# Shaping a minibinder against a putative hydrolase

The target is a putative hydrolase from Actinomycetes.

Target sequence: MTDQPLIAVDVVPVAWTQAGLVVGTARRRFEPFIGRFALPGVLLGAGERLSDAAGRALDSKAGIGASSVRHLFQIGAFDGPDREPRRHAISVAFVAVIDPGVVDGGAAEVSWTRADEESALPFDHNAIVAVALTQIRQRLWSDDDTTRALTGPWFSTPDAVRLTSDVTGQPVHQSNLRRALAGHSRLRSTQAPDVGKPGRRPLVWEWSSADGD

Starting binder: SEEARRVAKEINRLHARAVELAEMLRSGKYGEEERARIREEFREVKAEVQKLAARWFALTGEI

In silico complex, binder last:
């Protein structure tokens, strides 16, 4: 009998919505914590890639198919004290940035909760979510794949201000943000269409079609 | 087994208390001294849930 640790793969689904940045959890079907909401997760199968296991966890546990995942990235391994109940399990955790349309059509088996609200999750999942949110904050406006996944293919300057506030939880330095947007090689701007409303029309920003341009 | 089911039930009961404590911290209704006591109870409840989860896995062989 080998004494090798098992590998769990847990996923933090996130989306940027009208309610702000939200984190998804799925209702557990088995003990322990049956009926409670936890991060979707699976044990890594023989010969399975970590990212494929993350996709399987999203699909099988949360009903989130690959077409709804805008970006997926690994945030590290978790082997801390909250792992003691499974003694030989290590979790490799991922963030999945999800199409916000999934949140609007959400099934009762998935709960979407604002990232800025206190919560109590099973296992060490509170620690995993905390790291996920820190990684998103660090990546916003510095990692194009993460940022594009949060904004979608286009957004207005007010959208960028709101997204930044929702992610950081802090007041936005708007002049710094506008300067960063204007200097960004992968964003192009246009003026929003004139719809007859009073006031200035905000700039609309579009992501270029290919990373690495 | 009957022992594993009893442990699983206690896990859910204590986790529900942890959820309640998180809601209290979220509420903004408490002063700093009260919030410190709520955080301490939260940590104690989470620690007890962790012990029970370990016992549940030991009784069942599940992962």
């Amino acid at each position: 009998m080998t004494d090798q640790p098992l590998i769990a793969v847990d996923v933090v689904p996130v989306a940027w919505t009208q309610a702000g940045l939200v984190v998804g959890t799925a209702r557990r079907r088995f003990e322990p914590f049956i009926g409670r909401f936890a991060l979707p997760g699976v044990l890594l199968g023989a010969g399975e890639r970590l990212s494929d296991a993350a996709g399987r966890a999203l699909d099988s546990k949360a009903g989130i198919g690959a077409s709804s995942v805008r970006h997926l990235f690994q945030i590290g391994a978790f082997d801390g004290p909250d792992r003691e109940p499974r003694r030989h399990a290590i979790s490799v955790a991922f963030v999945a940035v999800i199409d916000p349309g999934v949140v609007d059509g959400g099934a009762a088996e998935v709960s979407w909760t604002r990232a800025d609200e206190e919560s109590a999750l099973p296992f060490d999942h509170n620690a995993i979510v905390a790291v996920a949110l820190t990684q998103i904050r660090q990546r916003l406006w510095s990692d194009d794949d993460t940022t594009r996944a949060l904004t979608g293919p286009w957004f207005s300057t007010p959208d960028a201000v709101r997204l930044t506030s929702d992610v950081t939880g802090q007041p936005v330095h708007q002049s710094n943000l506008r300067r960063a947007l204007a200097g960004h090689s992968r964003l192009r701007s246009t003026q929003a269409p004139d719809v007859g409303k009073p006031g200035r029309r905000p700039l609309v920003w579009e992501w270029s079609s290919a990373d690495g341009d | 087994s009957e022992e594993a089911r009893r442990v699983a039930k206690e896990i859910n009961r204590l986790h529900a208390r942890a959820v309640e404590l998180a809601e209290m911290l979220r509420s903004g209704k408490y002063g700093e001294e009260e919030r410190a006591r709520i955080r301490e109870e939260f940590r104690e409840v989470k620690a007890e849930v962790q012990k029970l989860a370990a016992r549940w896995f030991a009784l069942t062989g599940e992962i």

Every structure and outcome described here is a computed prediction, with no laboratory measurement behind it.

## The contact faces of the binder's two helices

What happens when the starting binder, our first baseline, takes Ala22Leu in helix 1 and Phe42Glu in helix 2?

Result: A predicted loss. Leu22 keeps alanine's contacts with the target's Glu118 and Ser119 and also reaches Ala120, but Glu42 gives up the packing that Phe42 had on that same Ala120. The binder shifts, and its Arg26 stops packing against target Glu117 and Glu118. Trading a hydrophobic ring for a charge may be the cost, though the replacements cannot be judged separately.

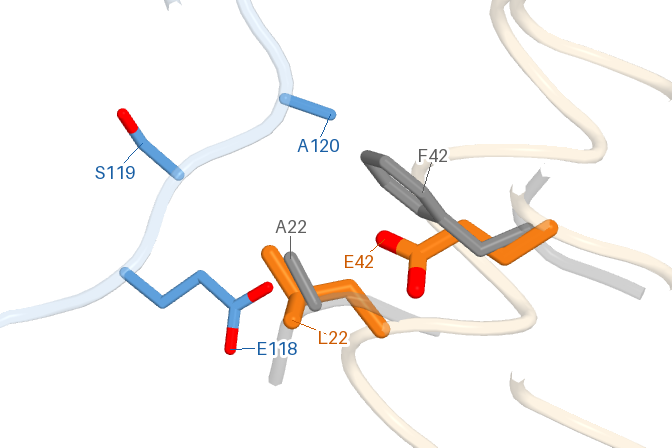
Ala22Leu and Phe42Glu beside target Glu118, Ser119 and Ala120, with old side chains gray, new ones orange and target residues blue. The close-ups each come from a single predicted structure, whose polar contacts are dashed; only those that persist from model to model count as bonds in the text.

How does helix 2 respond to Gln50Ala together with Phe57Leu?

Result: The variant ranks worse. Ala50 loses glutamine's contact with target Asp82. Where Phe57 lay against the target's Pro32 and Phe123, Leu57 meets its Leu6, His88 and Ala89. Both side chains shrink, and the new partners may not make up for the surface surrendered.

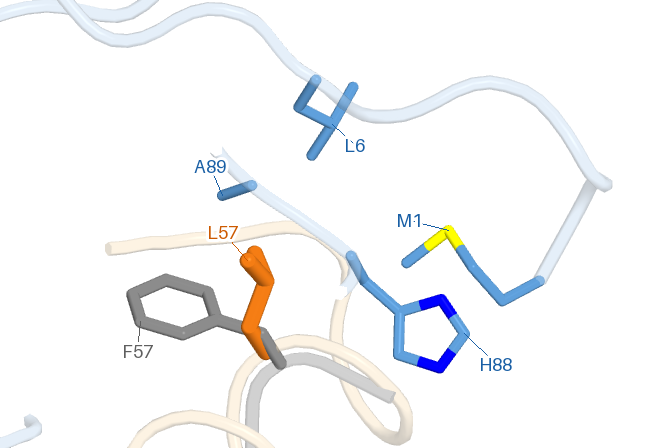
Phe57Leu near target Leu6, His88 and Ala89, with the old binder laid onto the new pose.

What about Asn12Leu in helix 1, paired with Ala54Phe in helix 2?

Result: A large predicted loss, with no reliable placement of the binder. In the baseline, Asn12 rests on target Phe33 and makes a backbone hydrogen bond to target Arg36, while Ala54 has no consistent partner. Either the lost polar group or the added bulk could be responsible.

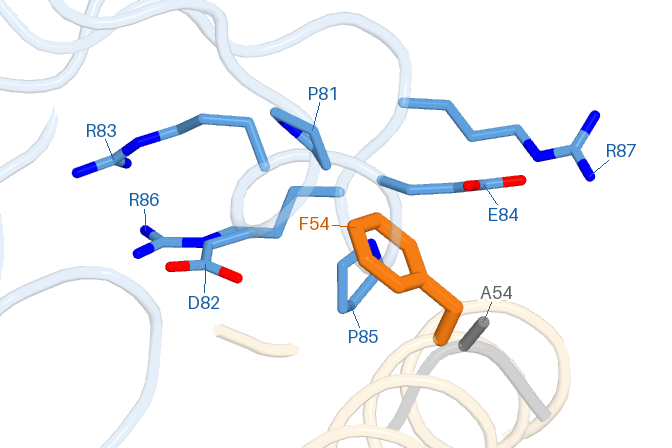
Ala54Phe laid onto the earlier pose, beside the target stretch from Pro81 to Arg87.

And if the only replacement is Ala54Asp?

Result: This is predicted to be severely damaging, and the binder's position is again uncertain. Since alanine makes no lasting contact here, lost interactions do not explain it. Perhaps there is little room for anything larger, and a carboxylate might also be repelled by the target's nearby Glu84.

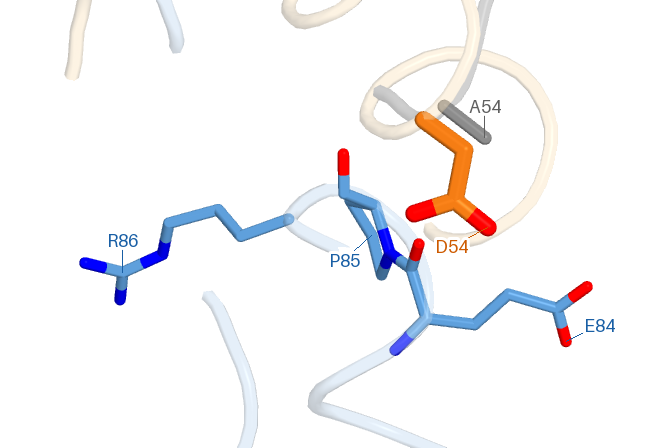
Ala54Asp laid onto the earlier pose, with target Glu84, Pro85 and Arg86.

What follows from combining Ala18Val in helix 1 with Phe57Met in helix 2?

Result: The variant ranks far worse, and no dependable arrangement of the complex emerges. Ala18 only grazes target Ala120 in the baseline, whereas Phe57 leans on target Pro32 and Phe123. Branched valine suits a helix less well than alanine, and methionine lacks a rigid ring, so either could contribute.

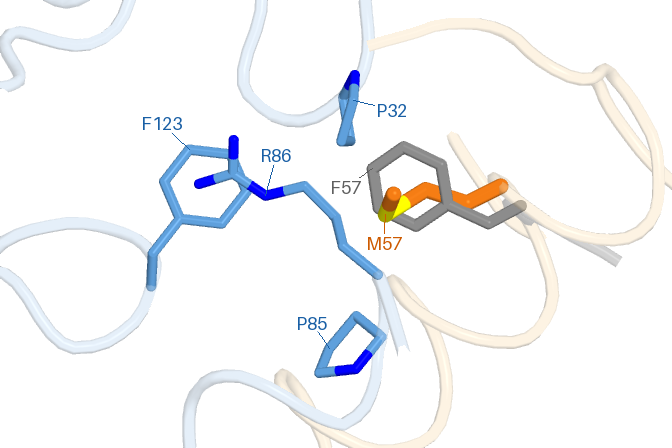
Phe57Met laid onto the earlier pose, among target Pro32, Pro85, Arg86 and Phe123.

## The end of helix 2 and the tail

What does Trp56Tyr, an exchange of aromatic side chains late in helix 2, do to the complex?

Result: The modelled interface improves, and this variant becomes the baseline. Tyr56 covers the target's Glu31 and Pro32 just as tryptophan did. The additions come nearby: binder Phe57 gains packing on target Leu6 and Arg87, and binder Ile63 forms a backbone hydrogen bond to target Arg28. The smaller ring may let this end of the binder settle more closely.

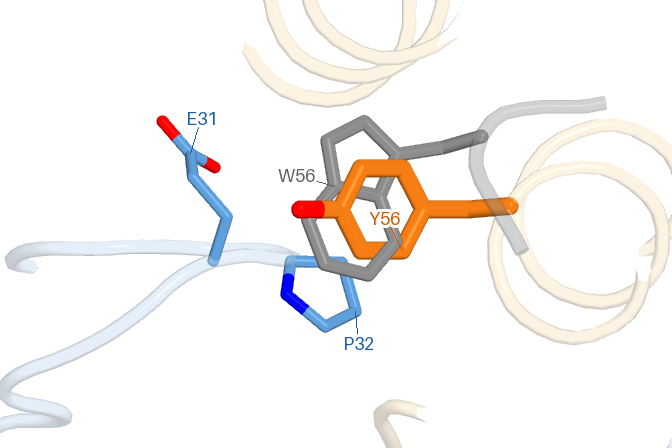
Trp56Tyr beside target Glu31 and Pro32.

Does reversing a charge in the binder's tail loop, with Glu62Lys, make a difference?

Result: A predicted gain, so Lys62 joins Tyr56 in the baseline. Old and new side chains alike only brush target Glu31 and Pro32. Elsewhere, binder Lys51 takes over from Gln50 against target Asp82, and binder Ala58 gains packing on target Glu84 and a backbone hydrogen bond to target Arg87. Removing a negative charge near Glu31 plausibly eases repulsion, even without a salt bridge.

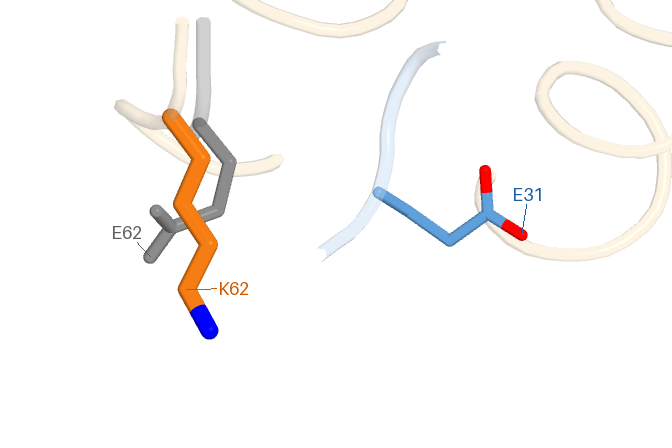
Glu62Lys near target Glu31.

What if Phe57Gly removes a side chain from helix 2 altogether?

Result: The replacement is predicted to destabilize the complex. Phe57 now sits among the target's Leu6, Arg87, His88 and Ala89, and glycine holds none of them. Binder Lys46, Gln50 and Ala53 also lose interactions with target Phe123. The ring seems to help seat the whole helix, although glycine's flexibility could add to the loss.

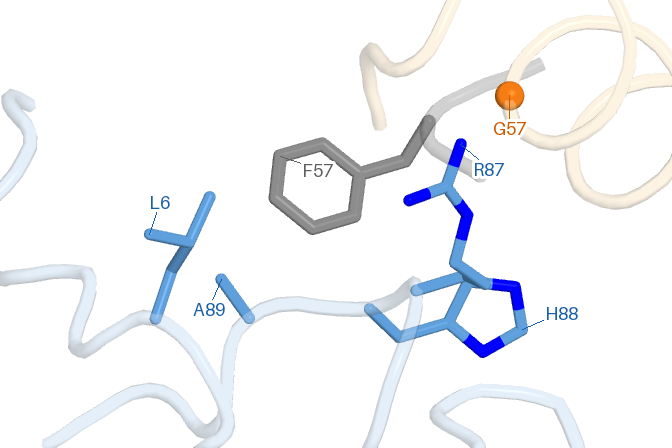
Phe57Gly with target Leu6, Arg87, His88 and Ala89.

How does the same helix take Arg55Lys, which keeps the positive charge?

Result: It is predicted to be tolerated, with no clear change, and the baseline keeps arginine. Each side chain makes only glancing contact with target Glu84, so the form of the charged group appears to matter little.

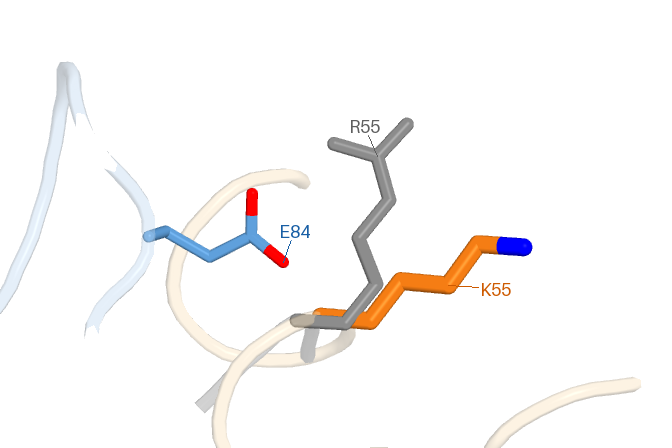
Arg55Lys beside target Glu84.

## Helix 1 and the target loop from Glu117 to Asp124

What does the same exchange do in helix 1, as Arg26Lys?

Result: The ranking is essentially unchanged, and Arg26 stays. Lysine preserves the packing against target Glu117 and Glu118 and the salt bridge to Glu117, but drops the hydrogen bond to the Glu118 backbone. A long, positive side chain may be enough for this acidic patch.

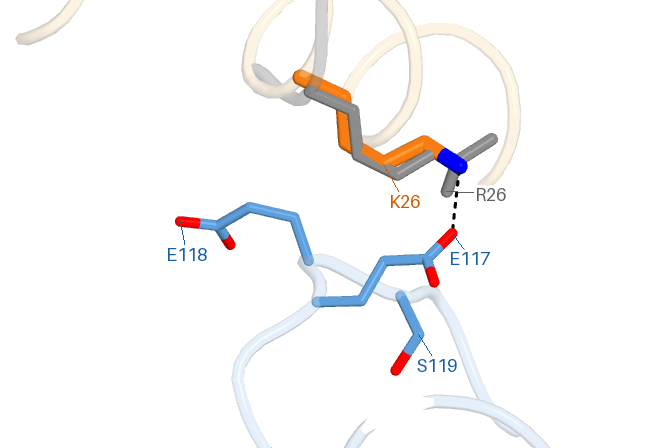
Arg26Lys with target Glu117, Glu118 and Ser119.

What comes of His15Leu, in the middle of helix 1?

Result: A steep predicted loss leaves the binder without a trustworthy bound position. His15 nestles among the target's Phe33, Arg36, Ala120, Leu121 and Pro122, bridging separate stretches of the chain. Leucine is more hydrophobic but is branched, which suggests that this site values a flat ring.

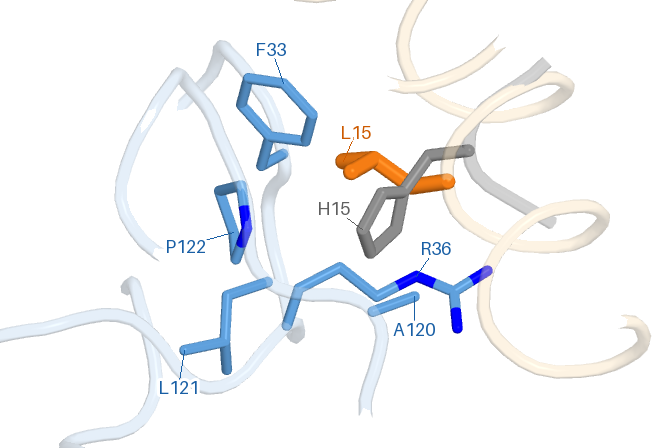
His15Leu laid onto the earlier pose, among target Phe33, Arg36, Ala120, Leu121 and Pro122.

How do Leu25Asn in helix 1 and Gln50Glu in helix 2 fare together?

Result: The modelled interface deteriorates. Asn25 exchanges leucine's packing on target Glu118 for a hydrogen bond. Gln50 lies against target Phe123 and Asp124 and hydrogen-bonds to the Phe123 backbone, while Glu50 scarcely reaches Phe123. Glutamate has no amide to donate a hydrogen bond and may be repelled by Asp124, but Asn25 could share the blame.

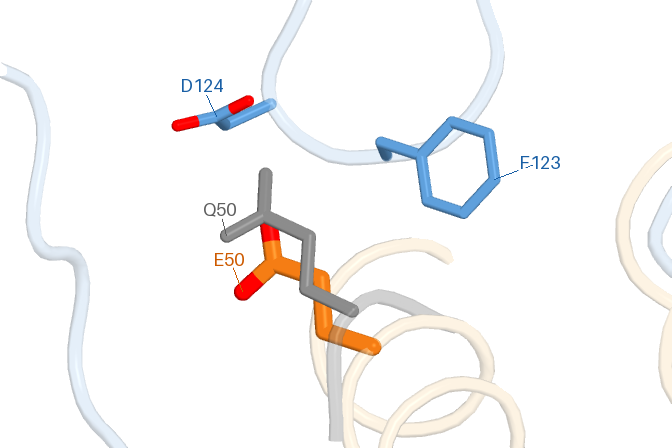
Gln50Glu beside target Phe123 and Asp124.

What is the effect of putting a negative charge on helix 1 with Ala16Glu?

Result: The prediction is about neutral, so the replacement is not kept. Ala16 hardly meets target Arg36, whereas Glu16 forms a salt bridge with it. That pairing may only just repay the cost of displacing water and ordering a flexible side chain.

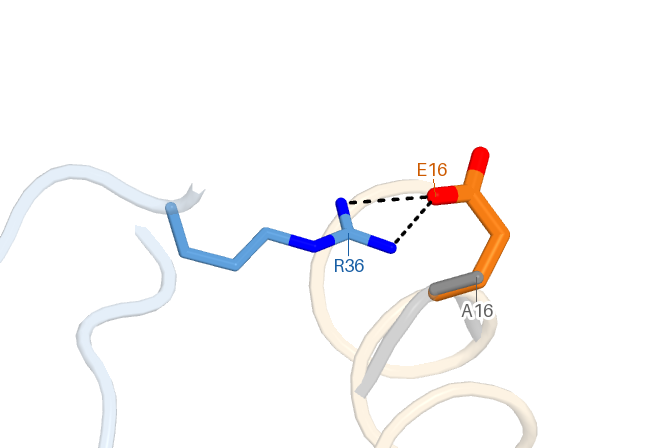
Ala16Glu with target Arg36.

How does the middle of helix 1 respond to His15Trp?

Result: The variant ranks far worse. Tryptophan touches the same target residues as histidine, yet on the other helix binder Gln50 leaves target Phe123 and Asp124 and hydrogen-bonds to the backbone of target Asp82. The double ring may be too large, keeping its own neighbours while disturbing the fit farther away.

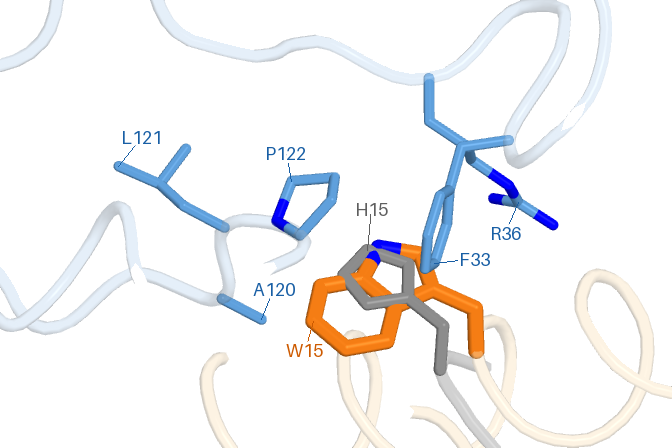
His15Trp among target Phe33, Arg36, Ala120, Leu121 and Pro122.

Farther along helix 1, what does Ala22Val bring?

Result: No clear predicted gain or loss, and alanine remains. Val22 extends the contact from target Ser119 to the flanking Glu118 and Ala120, while binder Lys46 loses its hydrogen bond to target Asn126. These changes may offset each other, or both may be minor.

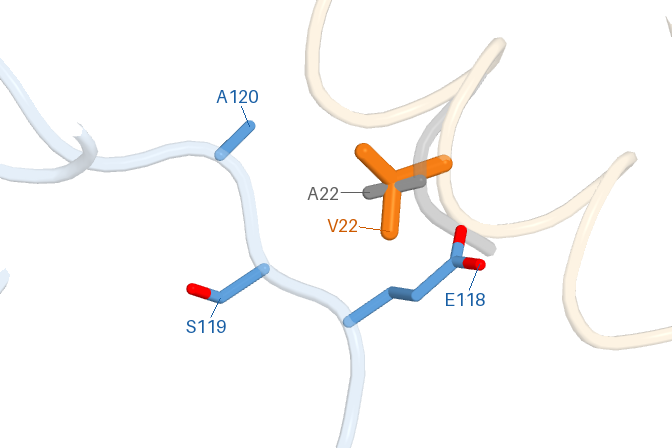
Ala22Val beside target Glu118, Ser119 and Ala120.

## Around target Phe123 and along helix 2

What happens when Phe57Met in helix 2 accompanies Lys62Tyr in the tail?

Result: The pair is predicted to destabilize the complex greatly. Met57 touches target Phe123 in place of the ring's partners, Leu6, Arg87, His88 and Ala89. Tyr62 skims target Leu6 and Leu43, where lysine skimmed Glu31 and Pro32. Binder Lys46 and Gln50 lose their hydrogen bonds to the Phe123 backbone, as does binder Asn12 its bond to Glu31. Both the missing ring and the missing charge could matter.

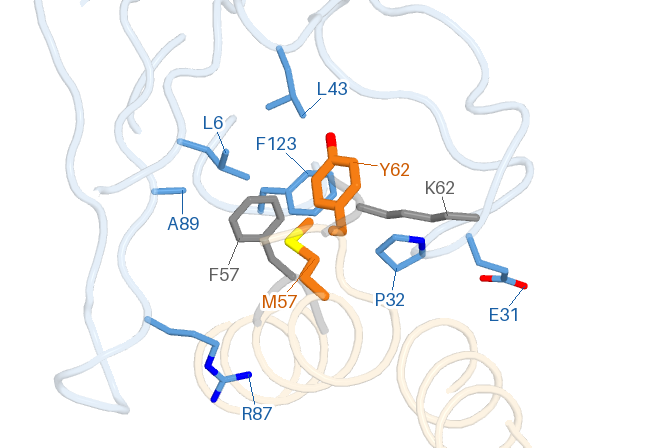
Phe57Met and Lys62Tyr with target Leu6, Glu31, Pro32, Leu43, Arg87, Ala89 and Phe123.

What about His15Phe in helix 1 alongside Lys46Met in helix 2?

Result: The combination is predicted to be advantageous, and both enter the baseline. Phe15 retains histidine's contacts with target Phe33, Arg36, Ala120, Leu121 and Pro122. Met46 gives up lysine's hydrogen bonds to target Asn126 and to the backbone of Leu121 and Phe123, keeping only a light touch on the latter pair. A nonpolar single ring may suit the largely hydrophobic site around position 15, but neither replacement is tested alone, so the credit belongs to the pair.

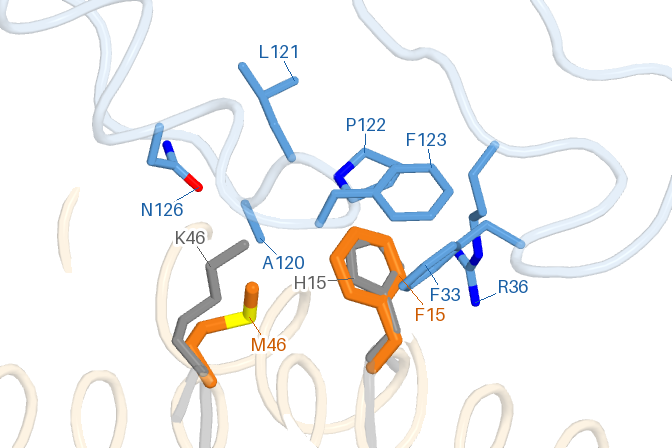
His15Phe and Lys46Met with target Phe33, Arg36, Ala120 to Phe123, and Asn126.

What does Arg55Pro do in helix 2?

Result: The modelled interface deteriorates sharply. Arg55 only brushes target Glu84, and proline has no stable contact, yet the binder shifts. Its Gln50, Lys51 and Ala53 lose their packing on target Asp124, Asp82 and Phe123 respectively, while its Phe57 picks up Phe123 and Asp124. Proline lacks the backbone amide hydrogen that a helix relies on, so distortion of helix 2 is the likely cause.

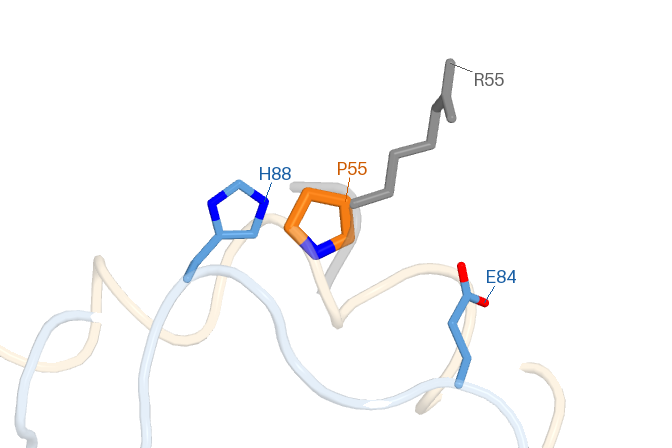
Arg55Pro near target Glu84 and His88.

## The whole interface

The best design carries His15Phe, Lys46Met, Trp56Tyr and Glu62Lys. It ranks far better than the starting binder, and its interface is predicted with confidence.

Final binder: SEEARRVAKEINRLFARAVELAEMLRSGKYGEEERARIREEFREVMAEVQKLAARYFALTGKI

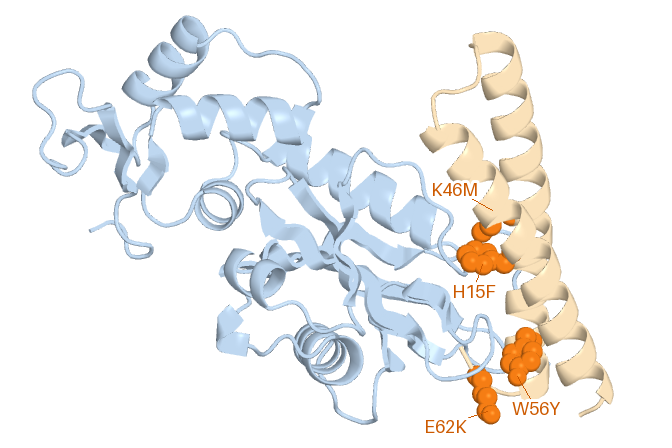
The final complex, with the target pale blue, the binder pale orange and the side chains that differ from the start as orange spheres.

So what does this target want from a binder? The predictions favor single aromatic rings at binder positions 15, 56 and 57. Position 15 sits between target Phe33 and Arg36 and the target's Ala120 to Pro122 stretch, and accepts phenylalanine or histidine far more readily than leucine or tryptophan. Tyrosine is preferred to tryptophan at 56, over target Glu31 and Pro32. Phenylalanine at 57 fills the site formed by target Leu6 and Arg87 to Ala89, and every variant lacking it ranks worse.

Around these rings, the favored binder has glutamine at 50 for the target's Phe123 backbone, arginine or lysine at 26 for its Glu117, and lysine rather than glutamate at 62 near its Glu31. It also keeps Phe42 against target Ala120 and carries Met46, though each is tested only alongside another replacement. The predictions argue against enlarging binder Ala54, putting proline at 55 or glycine at 57, and, less certainly, placing glutamate at 42 or 50. Extra contacts from positions 16 and 22 bring no clear predicted gain.